Target: nuclear transport factor 2 family protein from Phenylobacterium sp., possibly one domain of it: MTIETDLLALEDQFWTGGPEAYIAHADASCLVVFAGMAAVMDRDAIAKTAEKGRWKDVRLTPTGFLQLAPSVAVVAYDAEATRKDGAAHKARVSSTYVKRDDGWKLAAHQQTEIAAEET
Binder, a 66-residue minibinder, as it stood at the start: EEIKAKVPPSSDKVKIKLKGMEKGRYVVALDGMLIMEIIIDDSGNYEIEVKPDSIEDSTLIVLKID

This is the structural model for those sequences.
């Protein structure tokens, strides 16, 4: 297995899981960036805002990988998902990971929302 | 400090008034999605506008981060 494949599996857990994914795999502090907010949030804060099942039909399509150091890597992908009310969500994503003694931990996550361009 | 509340179904955006809040920076999540950050001043009052689910209750979380 590659580091990229391992990190994409963690990303899938963040999209499809709940608070437990963040408790297990987020670093102590994580930079989170969405269209409406940008903040450094600690692991417990992120977990409190997560809800299992918030995304349906999650598809992650890899678009890039960069290992900056033995313990620092960035994965990029296009995400497609459906909210519980059926609304489509599409975003370009980058996530930065640091390797700790017990595994890779999410340290930054940014989504650039992609507007629907066609019917 | 955190608020966890249910927001009834609505086809339209709804306004939610927060009162008695500590001064600080907060994040807002709706149905597990982080949707905005807000800064509440020493009045302790803030009005947010959200688009809840149209069919079932939404879960709103307002959580202090600073």
């Amino acid at each position: 297995m590659t580091i990229e494949t391992d990190l994409l599996a963690l990303e899938d857990q963040f999209w499809t899981g709940g608070p437990e994914a963040y408790i297990a795999h987020a670093d102590a502090s994580c930079l989170v960036v969405f269209a409406g907010m940008a903040a450094v949030m600690d692991r417990d804060a992120i977990a409190k805002t997560a809800e299992k099942g918030r995304w349906k039909d999650v598809r992650l399509t890899p678009t890039g990988f960069l290992q900056l150091a033995p313990s620092v890597a960035v994965v990029a992908y296009d995400a497609e998902a459906t909210r519980k009310d059926g609304a489509a969500h599409k975003a370009r994503v980058s996530s930065t990971y640091v390797k700790r003694d017990d595994g890779w931990k999410l340290a930054a996550h940014q989504q650039t929302e992609i507007a629907a361009e066609e019917t | 400090e955190e608020i966890k509340a249910k927001v009834p179904p609505s086809s339209d955006k709804v306004k939610i008034k927060l009162k008695g809040m500590e001064k600080g920076r907060y994040v807002v999540a709706l149905d597990g999605m982080l949707i905005m950050e807000i800064i509440i001043d020493d009045s302790g009052n803030y009005e947010i506008e959200v688009k809840p689910d149209s069919i079932e209750d939404s879960t709103l979380i307002v959580l202090k981060i600073d």
The structures and every binding call in this text were computed, not measured in a laboratory.

Round 1 made two mutations in the binder, Leu34→Val and Thr59→Asn. Leu34, on a strand, packed against the target's Phe34, Met37, Met41 and Thr49; Thr59, on another strand, only grazed the target's Glu51. Predicted binding verdict, Leu34→Val plus Thr59→Asn in the binder: worsened. The running best stayed the starting design. Neither new side chain was placed reliably, so the contacts can't explain the drop. Valine is shorter than leucine and may have filled the space among those target side chains less well, but the two mutations were not separated.

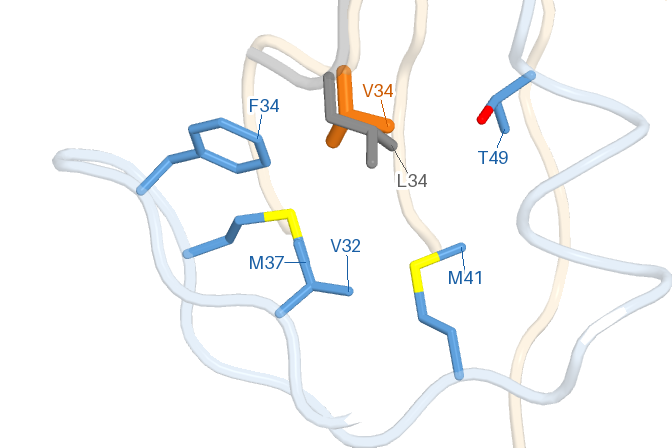
Close-up of the binder's Leu34→Val, with the old side chain in gray, the new one in orange and the target's Val32, Phe34, Met37, Met41 and Thr49 in blue. Only one of the repeated predictions is pictured each time, with dashes for its possible hydrogen bonds; the description keeps to bonds found in a majority of the models.

Round 2 tested Asp31→Glu alone. Asp31 sits in a binder loop, where it formed a salt bridge with the target's Lys84 while lying near the like-charged Glu51. Honestly, the Asp31→Glu mutant looked like a wash in the predictions, and it was not carried forward. Glu31 kept the awkward nearness to Glu51 but lost the salt bridge, and the binder's Asp53 lost its contacts with Lys84 and Asp85. Those losses would be expected to cost something, so the contacts don't explain the level result.

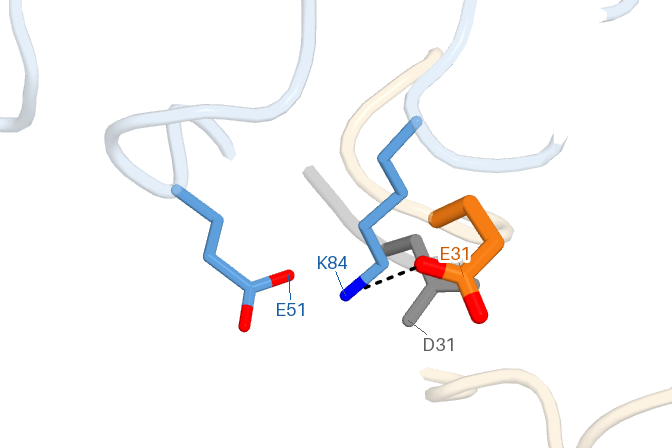
Close-up of the binder's Asp31→Glu, with the target's Glu51 and Lys84.

Round 3 tested Ile35→Leu, a swap between side chains of equal size but different branching. Ile35, on a strand, did no more than brush the target's Gly36. Looking at Ile35→Leu, the predicted binding verdict was favorable, and the mutant became the running best. Leu35 still made only glancing contact, now with Gly36 and Met37. Elsewhere, the side chain of the binder's Asp53 gained a hydrogen bond to the backbone of the target's Asp85 and gave up its packing on Lys84. These small shifts don't clearly account for the gain.

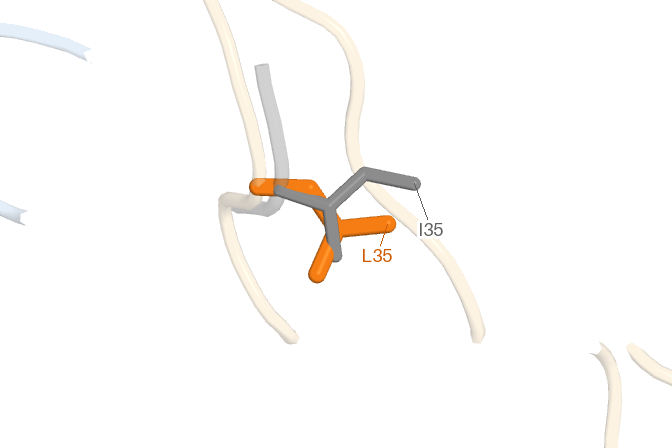
Close-up of the binder's Ile35→Leu, where no target residue is close enough to be drawn.

Round 4 combined Glu1→Ser, Asp53→Glu and Leu63→Val. Glu1, in the terminal loop, had no lasting contact. Asp53, in a loop, packed on the target's Asp85 and hydrogen-bonded to its backbone, despite the matching charge. Leu63, on a strand, packed on Ala45 and Lys48. Predicted affinity for the target after the three mutations: essentially unchanged, so the running best stood. Glu53 reached a salt bridge with Arg83 but stayed near Asp85, and Val63 kept only Ala45. The binder's Glu2 gained a salt bridge with Lys48, while contacts made by its Gly32, Leu34 and Glu37 were lost. Gains and losses may simply have offset each other.

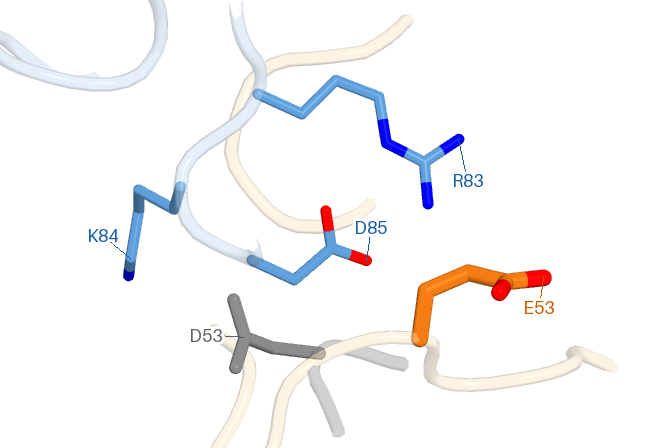
Close-up of the binder's Asp53→Glu, with the target's Arg83, Lys84 and Asp85.

Round 5 combined Met33→Tyr, Glu56→Asp and Leu63→Val. Met33, on a strand, packed on the target's Trp55 and Arg83; Glu56, in a loop, just touched Lys84; Leu63 packed on Ala45 and Lys48. Predicted binding verdict, these three mutations in the binder: improved, giving a new running best. Tyr33 packed on Arg54, Trp55 and Arg83, and its side chain hydrogen-bonded to the backbone of Arg54 and Lys84. Asp56 had no lasting contact, and Val63 kept Ala45. Tyrosine offers both an aromatic ring and a hydroxyl, which may suit this patch, though the gain belongs to all three mutations together.

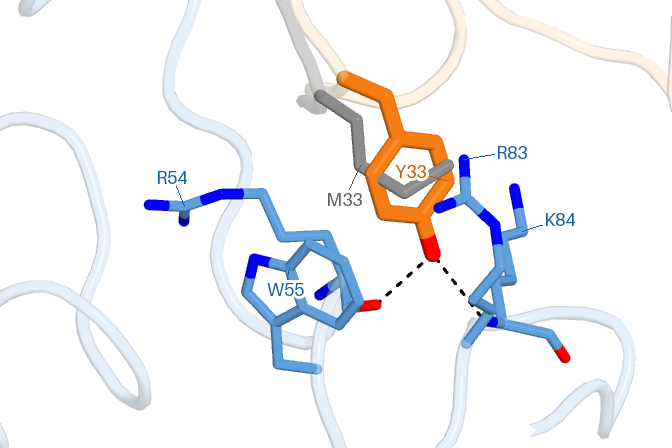
Close-up of the binder's Met33→Tyr, with the target's Arg54, Trp55, Arg83 and Lys84.

Round 6 paired Asp53→His with Ile61→Val. In the new running best, Asp53 only skimmed the target's Asp85, while Ile61, on a strand, packed on Thr49. Honestly, the Asp53→His, Ile61→Val mutant looked like an improvement by prediction, and it was carried forward. His53 packed on both Lys84 and Asp85, and Val61 still packed on Thr49. Removing a negative charge from beside Asp85 may have helped, but the pair was not split.

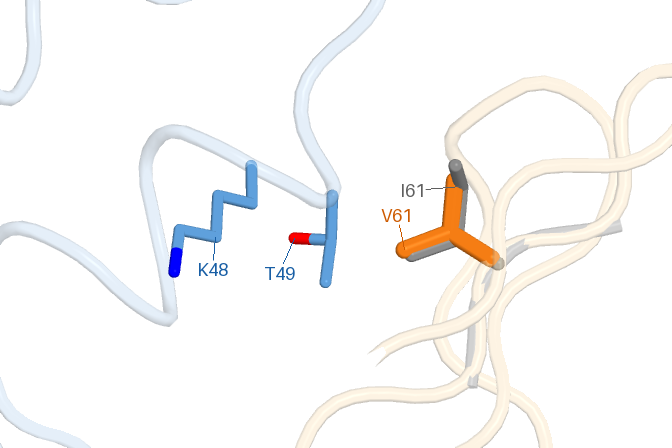
Close-up of the binder's Ile61→Val, with the target's Lys48 and Thr49.

Round 7 combined Glu2→Asp, Glu37→Leu and His53→Glu. Glu2, in the terminal loop, held a salt bridge with the target's Lys48 and packed on it. Glu37, on a strand, packed on Met37 and hydrogen-bonded through its side chain to the backbone of Ala38. His53 packed on Lys84 and Asp85. Looking at the trio, the predicted binding verdict was neutral, and the running best stayed put. Asp2 kept both contacts with Lys48, Leu37 made only light contact, and Glu53 bridged to Arg83 while again crowding Asp85. That attraction and repulsion may have roughly cancelled.

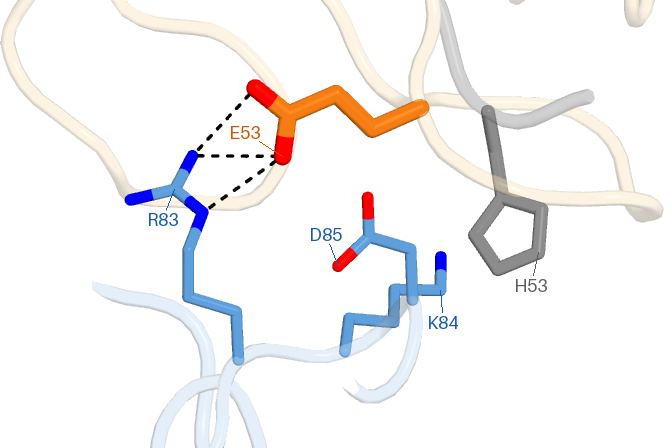
Close-up of the binder's His53→Glu, with the target's Arg83, Lys84 and Asp85.

Round 8 paired Met36→Gln with Glu37→Ile. Met36, on a strand, lightly touched the target's Gly36 and Met37; Glu37 had the Met37 packing and Ala38 hydrogen bond already described. Predicted affinity for the target after Met36→Gln and Glu37→Ile: about the same, with nothing carried forward. Gln36 made the same light contacts. Ile37 kept its packing on Met37 but, having no polar group, lost the hydrogen bond, a loss the design seemed to tolerate.

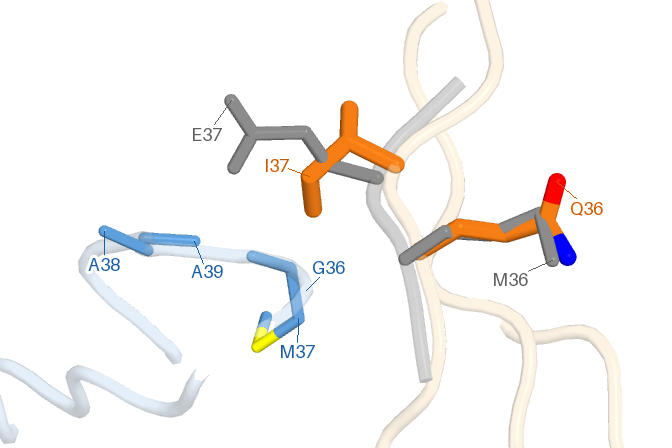
Close-up of the binder's Glu37→Ile and Met36→Gln, with the target's Gly36, Met37, Ala38 and Ala39.

Round 9 combined Glu2→Ile, Tyr33→Phe and Glu37→Gly. The old residues held, in turn, the salt bridge with the target's Lys48; the packing and hydrogen bonds around Arg54, Trp55, Arg83 and Lys84; and the contacts with Met37 and Ala38. Predicted binding verdict, all three mutations in the binder: far worse, and the running best was kept. Ile2 still packed on Lys48 but without the salt bridge. Phe33 packed on Phe34 and His89 instead, and Gly37 was left with slight contact. The binder's Asp31 also lost its salt bridge with Lys84. Lost charge pairing and polar contact probably contributed, in unknown shares.

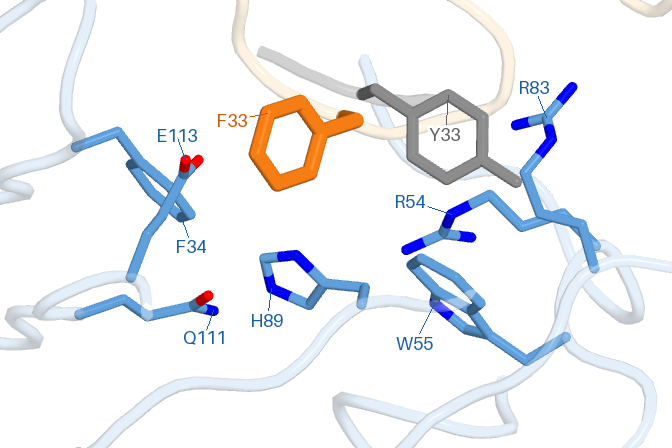
Close-up of the binder's Tyr33→Phe, with target residues including Phe34, Arg54, Trp55, Arg83 and His89.

Round 10 paired Val27→Ser with Glu37→Gln. Val27, on a strand, packed on the target's Met37 and Met41, and Glu37 still held Met37 and the Ala38 backbone. Honestly, the Val27→Ser, Glu37→Gln mutant looked like a large step backward in the predictions, and it was dropped. Ser27 kept Met41 but lost Met37, whereas Gln37 kept both of its predecessor's contacts. Suspicion therefore falls on a small polar serine facing greasy methionines, though the pair doesn't prove it.

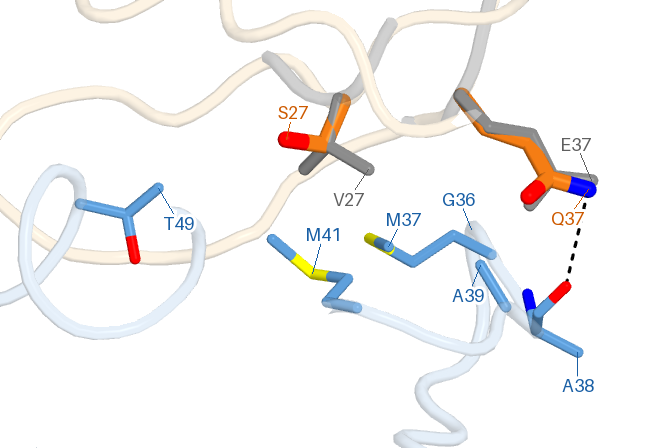
Close-up of the binder's Glu37→Gln and Val27→Ser, with target residues including Met37, Ala38, Met41 and Thr49.

Round 11 paired Glu1→Ser with Glu2→Asp. Glu1 had no lasting contact; Glu2 packed on the target's Lys48 and formed a salt bridge with it. Looking at Glu1→Ser with Glu2→Asp, the predicted binding verdict was favorable, and the pair entered the running best. Ser1 remained free of the target, and Asp2 kept the salt bridge but not the packing. The contacts don't explain the gain; they show only that the shorter acid still pairs with Lys48.

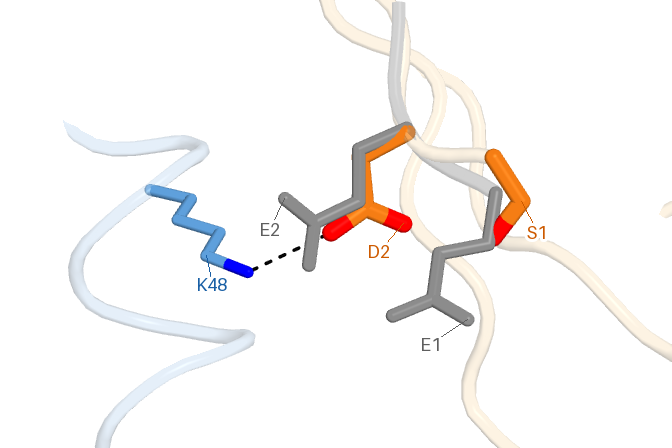
Close-up of the binder's Glu2→Asp and Glu1→Ser, with the target's Lys48.

Round 12 tested Tyr33→Phe alone. Tyr33 packed on the target's Arg54, Trp55 and Arg83 and hydrogen-bonded to the backbone of Arg54 and Lys84. Predicted affinity for the target after Tyr33→Phe: reduced, so Tyr33 stayed. Phe33 kept all the packing and lost both hydrogen bonds, and the backbone hydrogen bond from the binder's Asp57 to Lys84 went too. Since only the hydroxyl was removed, it likely matters here.

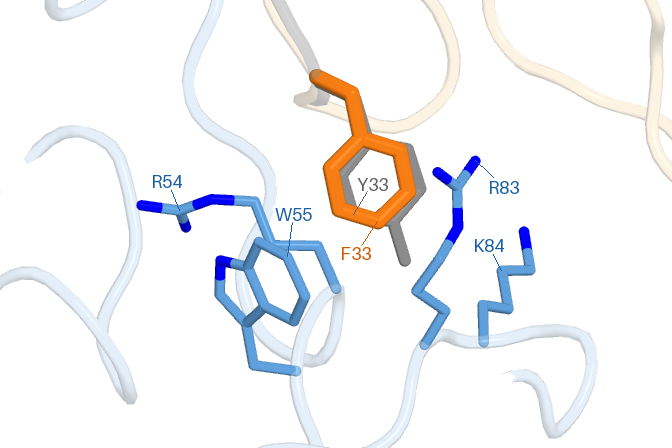
Close-up of the binder's Tyr33→Phe, with the target's Arg54, Trp55, Arg83 and Lys84.

Round 13 paired Met36→Thr with Val63→Ala. Met36 lightly touched the target's Gly36 and Met37, and Val63 packed on Ala45. Predicted binding verdict, Met36→Thr plus Val63→Ala in the binder: much worsened, with the running best unchanged. Thr36 kept the same light touch, but Ala63 had no lasting contact. Alanine is probably too small to fill the space next to Ala45, although Met36→Thr can't be cleared of blame.

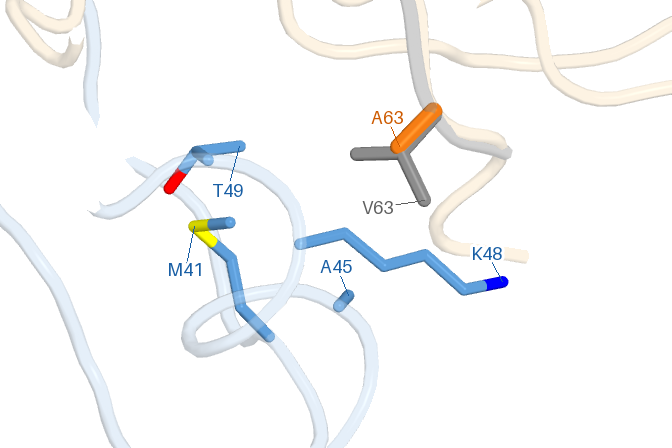
Close-up of the binder's Val63→Ala, with the target's Met41, Ala45, Lys48 and Thr49.

Round 14 paired Asp31→Lys with Tyr33→Val. Asp31 packed on the target's Lys84 and formed a salt bridge with it; Tyr33 had its usual packing and hydrogen bonds. Honestly, the Asp31→Lys, Tyr33→Val mutant looked like a big step backward by prediction, and it was rejected. Lys31 bridged to Asp85 instead, while Val33 kept Arg54 and Trp55 but lost Arg83 and both hydrogen bonds. Valine has neither ring nor hydroxyl, a likely part of the loss.

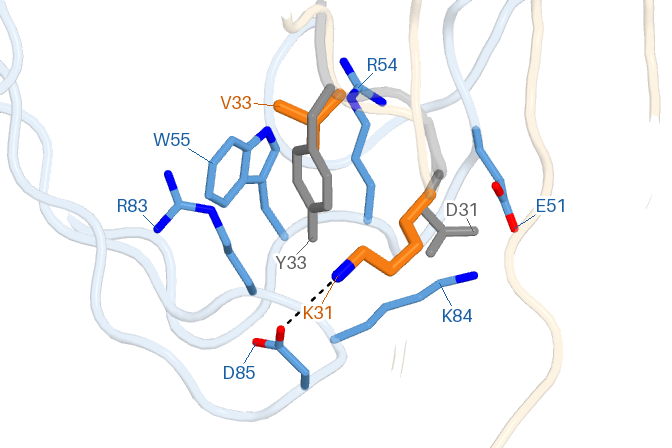
Close-up of the binder's Tyr33→Val and Asp31→Lys, with target residues including Glu51, Trp55, Arg83, Lys84 and Asp85.

Round 15 paired Tyr33→Phe with His53→Pro. Tyr33's contacts were as before, and His53 packed on the target's Lys84 and Asp85. Looking at the pair, the predicted binding verdict was unfavorable, and neither was kept. Phe33 packed on Phe34 and Trp55 without hydrogen bonds, and Pro53 kept only Asp85. The missing hydroxyl may again be a factor.

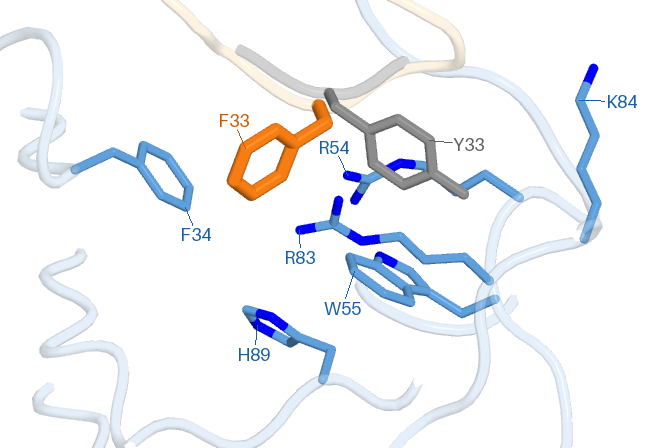
Close-up of the binder's Tyr33→Phe, with target residues including Phe34, Trp55, Arg83, Lys84 and His89.

Round 16 paired Tyr33→Phe with Glu37→Gln. Tyr33 again held its full set of contacts, and Glu37 packed on the target's Met37 and hydrogen-bonded to the Ala38 backbone. Predicted affinity for the target after Tyr33→Phe and Glu37→Gln: reduced, leaving the running best in place. Phe33 packed on Trp55 and Arg83 only, and Gln37 kept its hydrogen bond but not its packing. The lost tyrosine hydroxyl is again the likeliest reason.

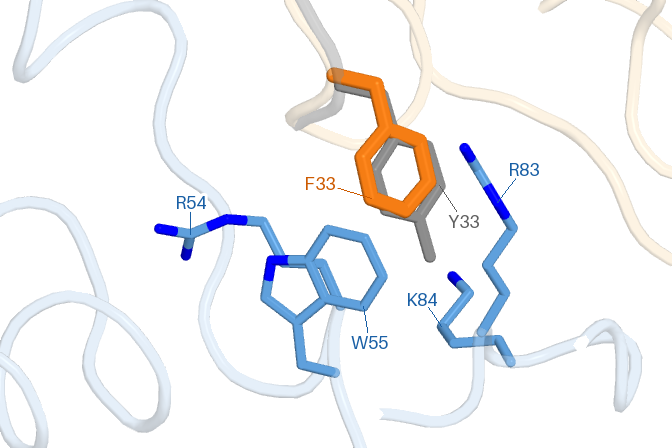
Close-up of the binder's Tyr33→Phe, with the target's Arg54, Trp55, Arg83 and Lys84.

The rounds ended there. The overall best was the design from Round 11, predicted to bind far better than the start. It carries Ser1, Asp2, Tyr33, Leu35, His53, Asp56, Val61 and Val63.

Final binder: SDIKAKVPPSSDKVKIKLKGMEKGRYVVALDGYLLMEIIIDDSGNYEIEVKPHSIDDSTLVVVKID

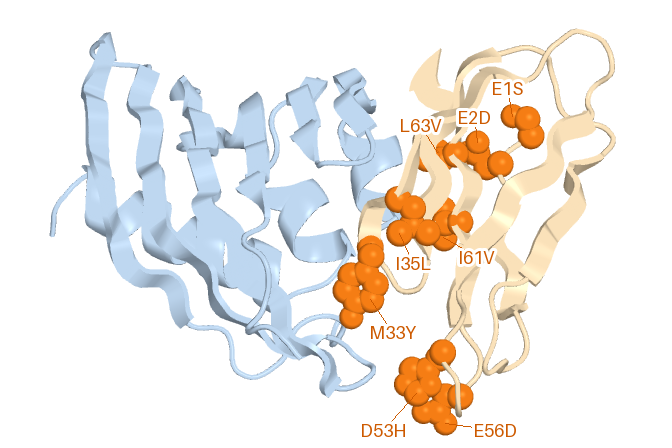
The whole final complex, with the target in pale blue, the binder in pale orange and the side chains that differ from the start as orange spheres.

What the predictions favor for this target is, first, a tyrosine at binder position 33, against the target's Arg54, Trp55, Arg83 and Lys84. It needs the hydroxyl as well as the ring: phenylalanine alone was worse, and every combination that replaced Tyr33 also lost ground. Second, they favor modest greasy side chains on the strands. Val27 faces Met37 and Met41, Leu34 faces Phe34 and Met37, Val61 faces Thr49 and Val63 faces Ala45. Serine at 27 and alanine at 63 came with large losses, and valine at 34 with a plain one, each alongside another mutation. Third, they favor acids near the target's lysines: Asp2 pairs with Lys48 and Asp31 with Lys84. The evidence at 31 is softer, since glutamate there lost the salt bridge at no overall cost, and lysine failed only together with the loss of Tyr33. At 53, beside Asp85, histidine arrived with a gain, while glutamate brought none in mixed rounds. Position 37 looks forgiving, as leucine and isoleucine both held level in combinations. The things to avoid are stripping the hydroxyl from position 33 and, more tentatively, shrinking the greasy contacts or placing small polar groups against the methionines.